# Shaping a minibinder for a DUF1850 protein

How can a small protein cover aromatic side chains, satisfy exposed backbone groups and sit beside acidic residues all at once? This site on the DUF1850 domain-containing protein from Salipaludibacillus poses that problem to a 90-residue minibinder.

Target sequence: MTGKLLAAAMMILAGTFTASLFQSDEEHVRLIFEEARTGEVLLEAEANKGDRLTFSWIHSVEKTPWNETYEIQEDNSLLLKSTSFASYGAGVPHQKGEMKIENGLITYDNIDEHIDNLSWIHSHEANHEMNLNNEIILSVNDLPHHEAIRLTVKKR

Starting binder: MKDYELQIFPNPLNEDTIVMKLLVDGEYDFDSELKKLEDLDGVVKPEKFLAMYEGKQKYAYAFEVKKDAPASTVTKILDFFLKIIKEVLK

A model of the two together, with the target as the first chain:
């Protein structure tokens, strides 16, 4: 649908629908997964500002789950909201957030740390996966094993 | 840009221990040295693993150490970290 024609398409719902379309375009961002050294784009996903990314993997030694949740910001940075793991040494942000321990699982919430991008060595053994809200946008096999990955948020 | 970070904090899963952890960019081969340190008095569990820290994957070398461990144990762990830090700074 084109912008102005879509704006005129519906009576009452047109206002809400039109606002959603324009909001979606202004809030729309792209998640770019690239090879960190070359900048080669390997995977893309569509997202919106305010969306939640959950990066999940398996602790390399303890083989327990590790999850980190980020929020996409208005300036296309990421805000680290929470991290959750079962191992005492797993990158614990001991300085920020509210910590709780339940059933051997450590969770830090309300961390609110700004991150410009994410980077990791993708591992099929670590089962690196990413969800956008409740939808899988990166399954472990979508990227090569041992590839250096950088995730960046770009405007449309 | 920080090439390494040293963290020492109470173990949230075991009140009788502390965690001594070094985070570094990149992989360095100190596996033999790490293994020798696991037998030190007061060392509960040494680990080398991959962590996400500030949006970047880093190697972590972590020791769970009893609060009543000998001072020499703590010093030997710190010497180990210093060796790694020297390689990082080359």
């Amino acid at each position: 649908m084109t912008g102005k024609l879509l704006a005129a398409a519906m009576m009452i719902l047109a206002g809400t629908f039109t606002a959603s379309l324009f909001q979606s375009d202004e809030e729309h961002v792209r998640l770019i997964f690239e090879e960190a050294r070359t900048g080669e784009v390997l995977l893309e996903a569509e997202a919106n500002k305010g969306d939640r990314l959950t990066f999940s993997w398996i602790h390399s030694v303890e083989k327990t789950p590790w999850n980190e949740t980020y929020e996409i910001q208005e300036d296309n940075s990421l805000l680290l909201k929470s991290t959750s793991f079962a191992s005492y040494g797993a990158g614990v942000p001991h300085q920020k957030g509210e910590m709780k321990i339940e059933n051997g699982l450590i969770t830090y919430d309300n961390i609110d740390e700004h991150i410009d991008n994410l980077s990791w060595i993708h591992s099929h053994e670590a089962n690196h996966e990413m969800n956008l809200n409740n939808e899988i946008i990166l399954s472990v096999n979508d990227l090569p094993h041992h590839e250096a990955i950088r995730l960046t948020v770009k405007k449309r | 840009m920080k090439d390494y970070e040293l963290q020492i904090f109470p173990n949230p899963l075991n009140e009788d221990t502390i965690v001594m952890k070094l985070l570094v960019d990149g992989e360095y081969d100190f596996d033999s040295e790490l293994k020798k340190l696991e037998d030190l008095d007061g060392v509960v569990k040494p680990e080398k693993f991959l962590a996400m820290y500030e949006g970047k994957q880093k190697y972590a070398y972590a020791f769970e150490v009893k609060k009543d461990a000998p001072a020499s144990t703590v010093t030997k762990i710190l010497d180990f970290f210093l060796k790694i830090i020297k390689e990082v700074l080359k």

Every structure here, and every gain, loss or tie, is computed rather than measured. Each step modifies the current lead, the best design so far, and only improvements carry forward. Residues belong to the binder unless marked as the target's.

## Around target Y88 and the periphery

Problem 1. P46, on strand 3, grazes target Y88. What does P46→S do?

Solution. Predicted affinity is about the same. Serine makes no lasting contact, and K45 loses its backbone hydrogen bond to target Y88, which suggests that bond is dispensable.

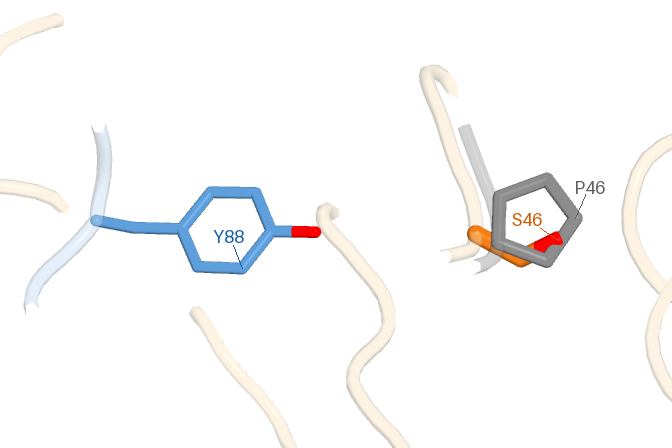
P46→S beside target Y88, with the old side chain gray, the new one orange and the target blue. Throughout, dashed lines are the polar contacts of just the one model drawn; the text goes by what most predictions agree on, which may be fewer bonds.

Problem 2. V19, on strand 2, rests against target Y88. How does V19→I fare?

Solution. By the model, binding is about equally likely. Isoleucine meets the same ring, and its extra carbon finds no new partner.

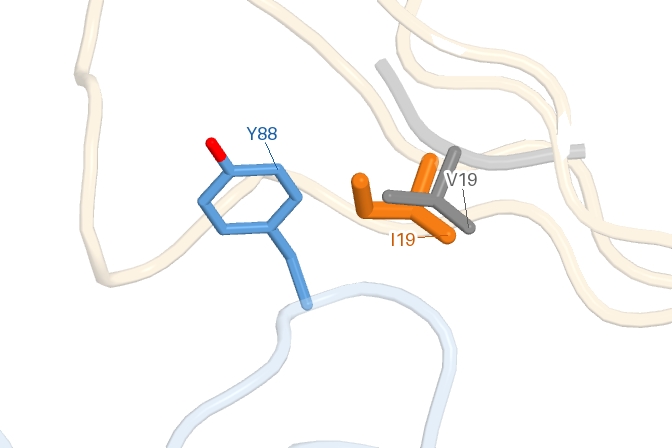
V19→I beside target Y88.

Problem 3. G26 lies in a loop without lasting target contact. What follows from G26→N?

Solution. Predicted affinity holds level. Asparagine also stays clear of the target, while P12 gains contact with target M99 and K45 loses its backbone bond.

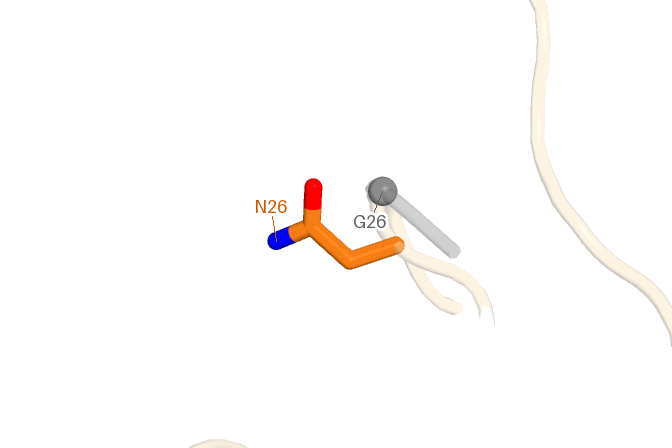
G26→N, with no target residue nearby.

Problem 4. P46 grazes target Y88, and K56, on strand 4, brushes target S119. What about P46→S + K56→Q?

Solution. This is a better predicted binder, and both substitutions carry forward. Q56 hydrogen-bonds to target N117, including its backbone. Since P46→S alone is neutral, the glutamine probably supplies the gain, perhaps because its amide can both donate and accept hydrogen bonds.

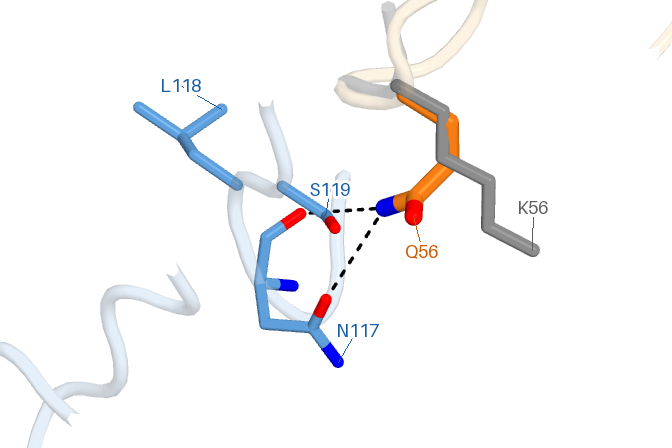
K56→Q near target N117, L118 and S119.

Problem 5. V19 still leans on target Y88. What does V19→A do?

Solution. Modelled affinity hardly moves. Alanine only skims the ring, so this contact seems to contribute little.

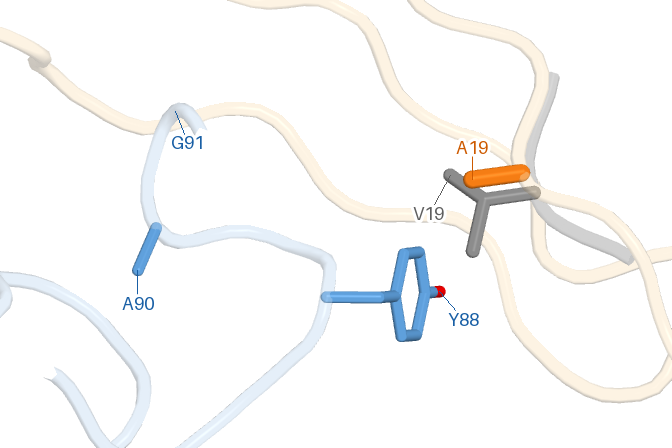
V19→A near target Y88, A90 and G91.

Problem 6. K58, on strand 4, has no stable target partner. How does K58→M fare?

Solution. Predicted affinity is higher, and M58 joins the current lead without engaging the target itself. Elsewhere, F9 meets target P93, E47 hydrogen-bonds to target S87, and L50 gains a backbone bond to target W57, while Q56 loses its bonds to target N117. Removing the charge may change how the sheet settles.

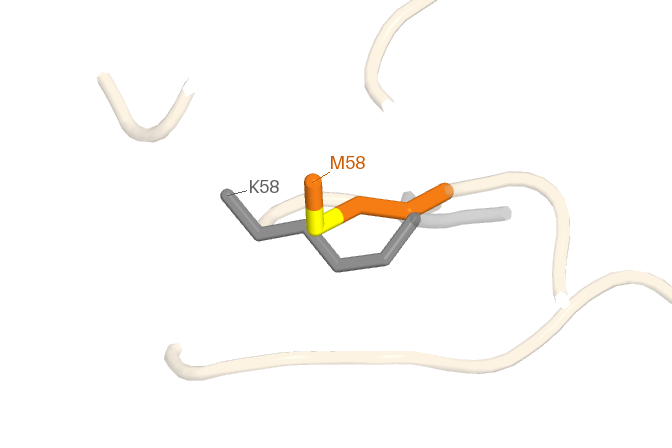
K58→M, with no target residue nearby.

## The target's S87–H94 loop and E113 flank

Problem 7. V19 now lightly touches target G89, A90 and V92. What does V19→I do here?

Solution. The design is a comparable predicted binder. Isoleucine just brushes target G89, consistent with a tolerant position.

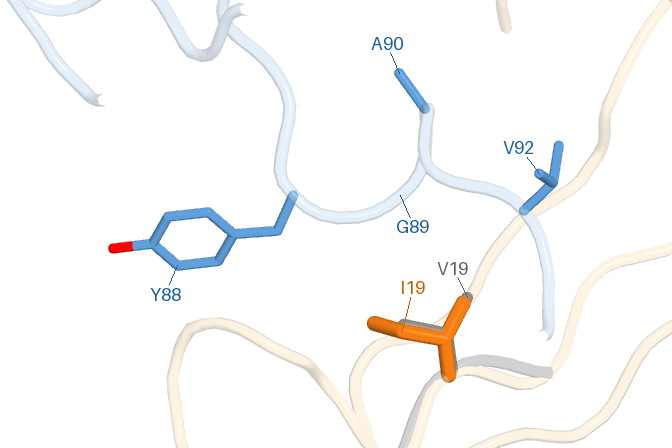
V19→I near target Y88, G89, A90 and V92.

Problem 8. F9, on strand 1, lies against target V92, P93 and H94. What follows from F9→Y?

Solution. Predicted affinity is essentially unchanged. Tyrosine stays against target P93 and H94 and hydrogen-bonds to the backbone of target V92 and H94. Those bonds may only repay the cost of taking its hydroxyl out of water.

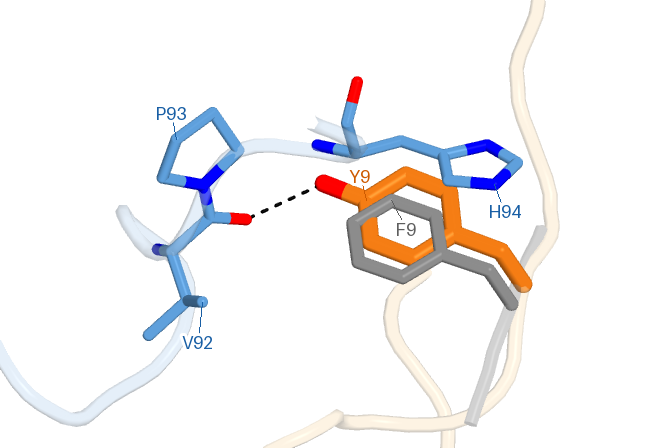
F9→Y near target V92, P93 and H94.

Problem 9. E47, on strand 3, bonds to target S87, touches target A90 and sits near the like-charged target E62. What about E47→F?

Solution. Binding is about as likely, by the model. The ring covers target Y88, G89 and A90, while F9 leaves target P93 and L13 trades target Y88 for V92. Gains and losses plausibly cancel.

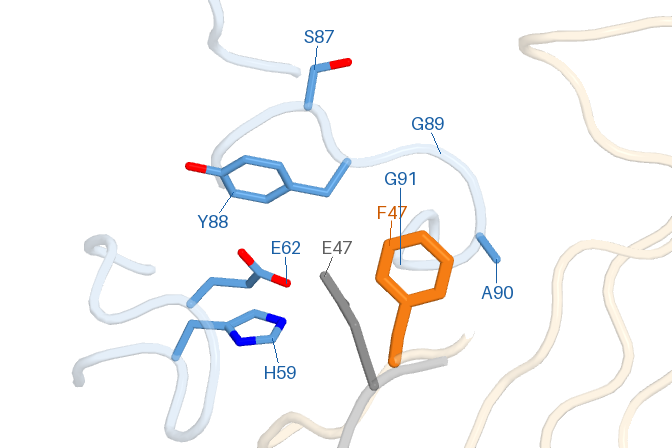
E47→F near target H59, E62 and S87 through G91.

Problem 10. F9 contacts target V92 through H94, and loop residue E54 lies near another acid, target E113. How does F9→Y + E54→Q fare?

Solution. Predicted affinity is lower. Q54 hydrogen-bonds to target E113, but Y9 retains only target V92. Strand 3 loses three links: E47 to target S87, L50 to target W57 and M52 to target E68. As F9→Y alone is neutral, suspicion falls on E54→Q or the combination.

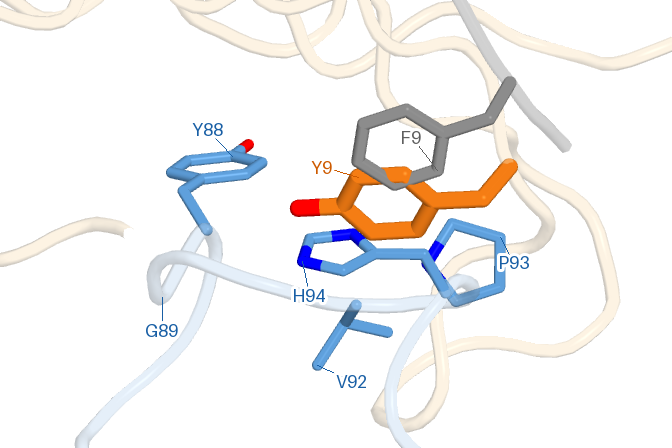
F9→Y near target Y88, G89 and V92 through H94.

Problem 11. Q7, on strand 1, just reaches target H94. What does Q7→F do?

Solution. The design is far less likely to bind, by the model. F7 meets target V92, L50 bonds to target S60, and the same three strand 3 links disappear. The bulky ring may disturb how that strand lines up.

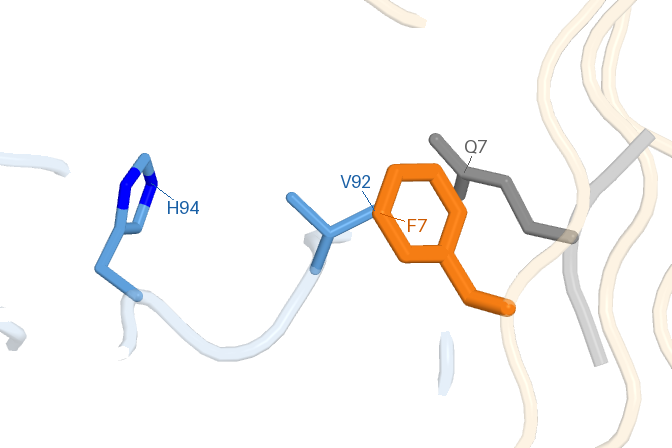
Q7→F near target V92 and H94.

Problem 12. E54 sits close to the negative charge of target E113. What follows from E54→S?

Solution. This is a poorer predicted binder. Serine hydrogen-bonds to target E113, yet the three strand 3 links vanish again. Relieving an apparent repulsion seems to cost more elsewhere than it returns locally.

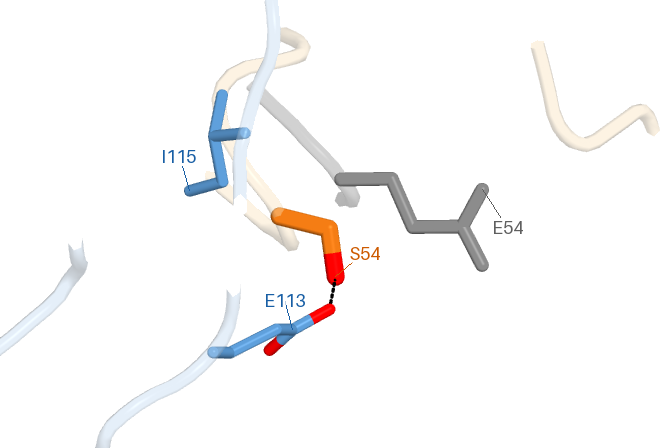
E54→S near target E113 and I115.

Problem 13. Q7 grazes target H94, and A62, on strand 4, nestles against target A90. What about Q7→W + A62→L?

Solution. Predicted affinity is much lower. W7 meets target P93 and L62 meets target Y88, while those three links break. Added bulk may unseat the sheet, though neither substitution can be singled out.

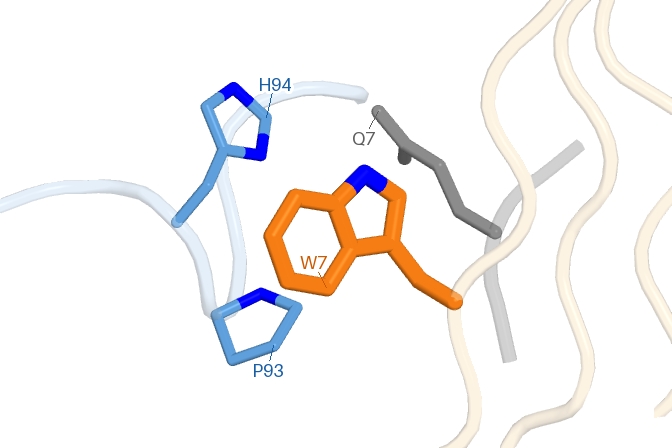
Q7→W near target P93 and H94.

## Strand 3 and its neighbours

Problem 14. F49, on strand 3, presses against target H59, W66 and G91. How does F49→A fare?

Solution. It gives a far poorer predicted binder. Alanine keeps only target H59. The phenyl ring probably fills space between the target's aromatic side chains and loop that a methyl group cannot.

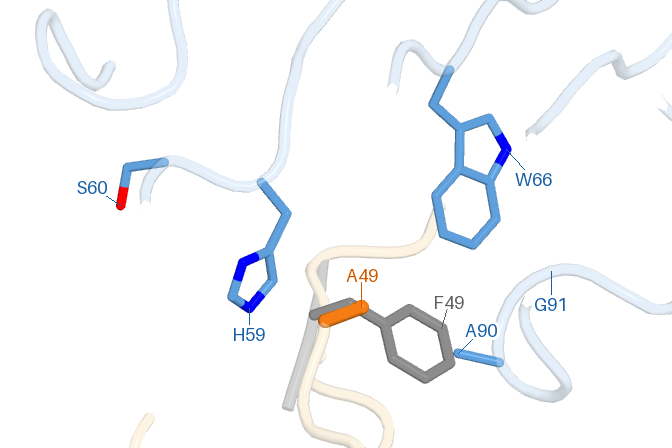
F49→A near target H59, W66 and G91.

Problem 15. Y53, on strand 3, makes no persistent target contact. What does Y53→L do?

Solution. By the model, the design is more likely to bind, and it becomes the current lead. Leucine has no lasting partner either, so the contacts leave this gain unexplained.

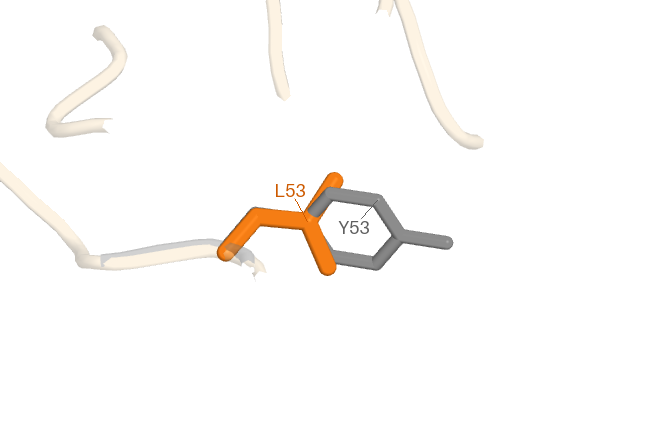
Y53→L, with no target residue nearby.

Problem 16. E54 now skims target E113 and I115, while E64, on strand 4, lies against target G89 and A90. What about E54→K + E64→Q?

Solution. Computed affinity is far lower. K54 forms no salt bridge with target E113 despite its opposite charge, and Q64 keeps only target G89. Losing either glutamate could be responsible.

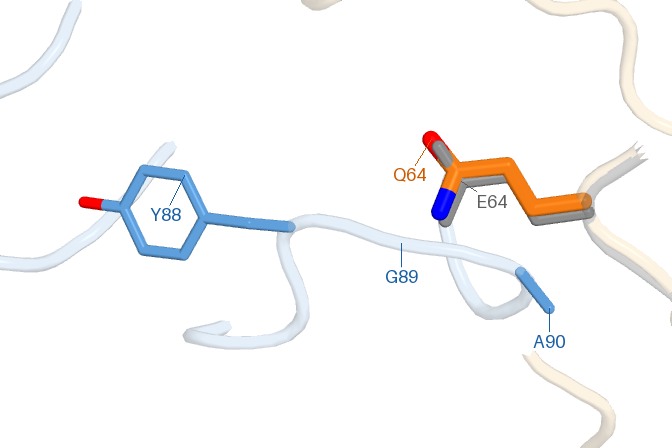
E64→Q near target Y88, G89 and A90.

Problem 17. E47 now hydrogen-bonds to target H59, touches target A90 and remains near target E62. What follows from E47→K?

Solution. Binding is less likely, by the model. Lysine forms a salt bridge with target E62 and a hydrogen bond with target S87, but leaves target H59 and A90. Glutamate and the tolerated phenylalanine both touch target A90, so that fit may matter more than charge pairing.

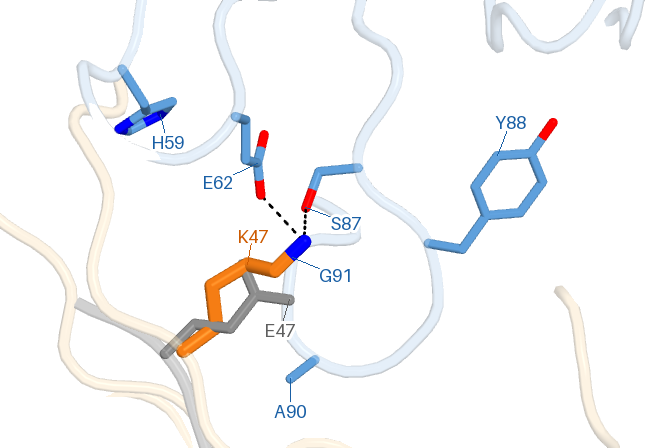
E47→K near target H59, E62, S87 and A90.

Problem 18. E54 brushes target E113 and I115, and E64 rests on target G89 and A90. How does E54→I + E64→Y fare?

Solution. The result is a much poorer predicted binder. I54 makes only glancing contacts, while Y64 lies against target Y88 and G89 and hydrogen-bonds to target S87 and G89. The binder shifts, parting F9 from target H94, P12 from target V92 and L13 from target M99. That displacement may explain the loss, but the two substitutions' effects cannot be separated.

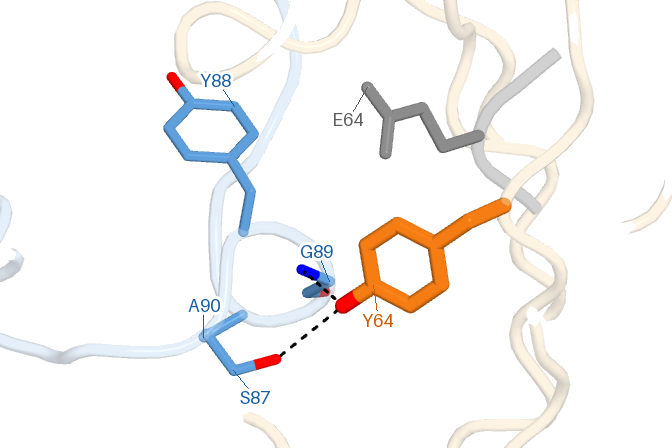
E64→Y near target S87 through A90.

## The whole interface

The best design comes from step 15 and carries P46→S + Y53→L + K56→Q + K58→M. It is a far better predicted binder than the start, with a confidently modelled interface.

Final binder: MKDYELQIFPNPLNEDTIVMKLLVDGEYDFDSELKKLEDLDGVVKSEKFLAMLEGQQMYAYAFEVKKDAPASTVTKILDFFLKIIKEVLK

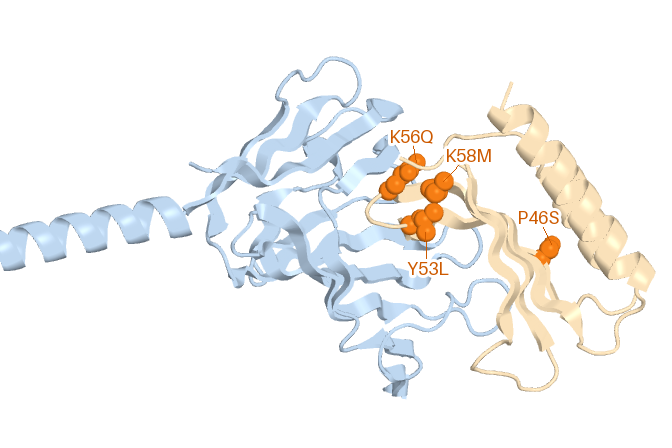
The final complex, with the target pale blue, the binder pale orange and side chains that differ from the start as orange spheres.

The predictions favor an interface built on strand 3, with aromatic F49 against target H59, W66 and G91, and hydrophobic M52 against target F55, W57 and E68. Backbone hydrogen bonds tie K48 to target S60, L50 to target W57, and G55 and Q57 to target S119. Alongside, a ring at binder position 9 covers target P93 and H94, while nonpolar P12 and L13 meet target M99.

They also favor leucine at binder position 53, glutamine at 56 and methionine at 58, although none has a lasting target contact in the final model. Position 19 accepts alanine, valine or isoleucine.

The modelled losses argue against shrinking F49, placing a large ring at position 7, or replacing E54 or putting lysine at 47 simply to suit a nearby acid. Keeping A62 small and E64 acidic is prudent, though that evidence comes only from paired substitutions. Overall, the predictions favor preserving the fit of strand 3 over adding an isolated hydrogen bond or salt bridge.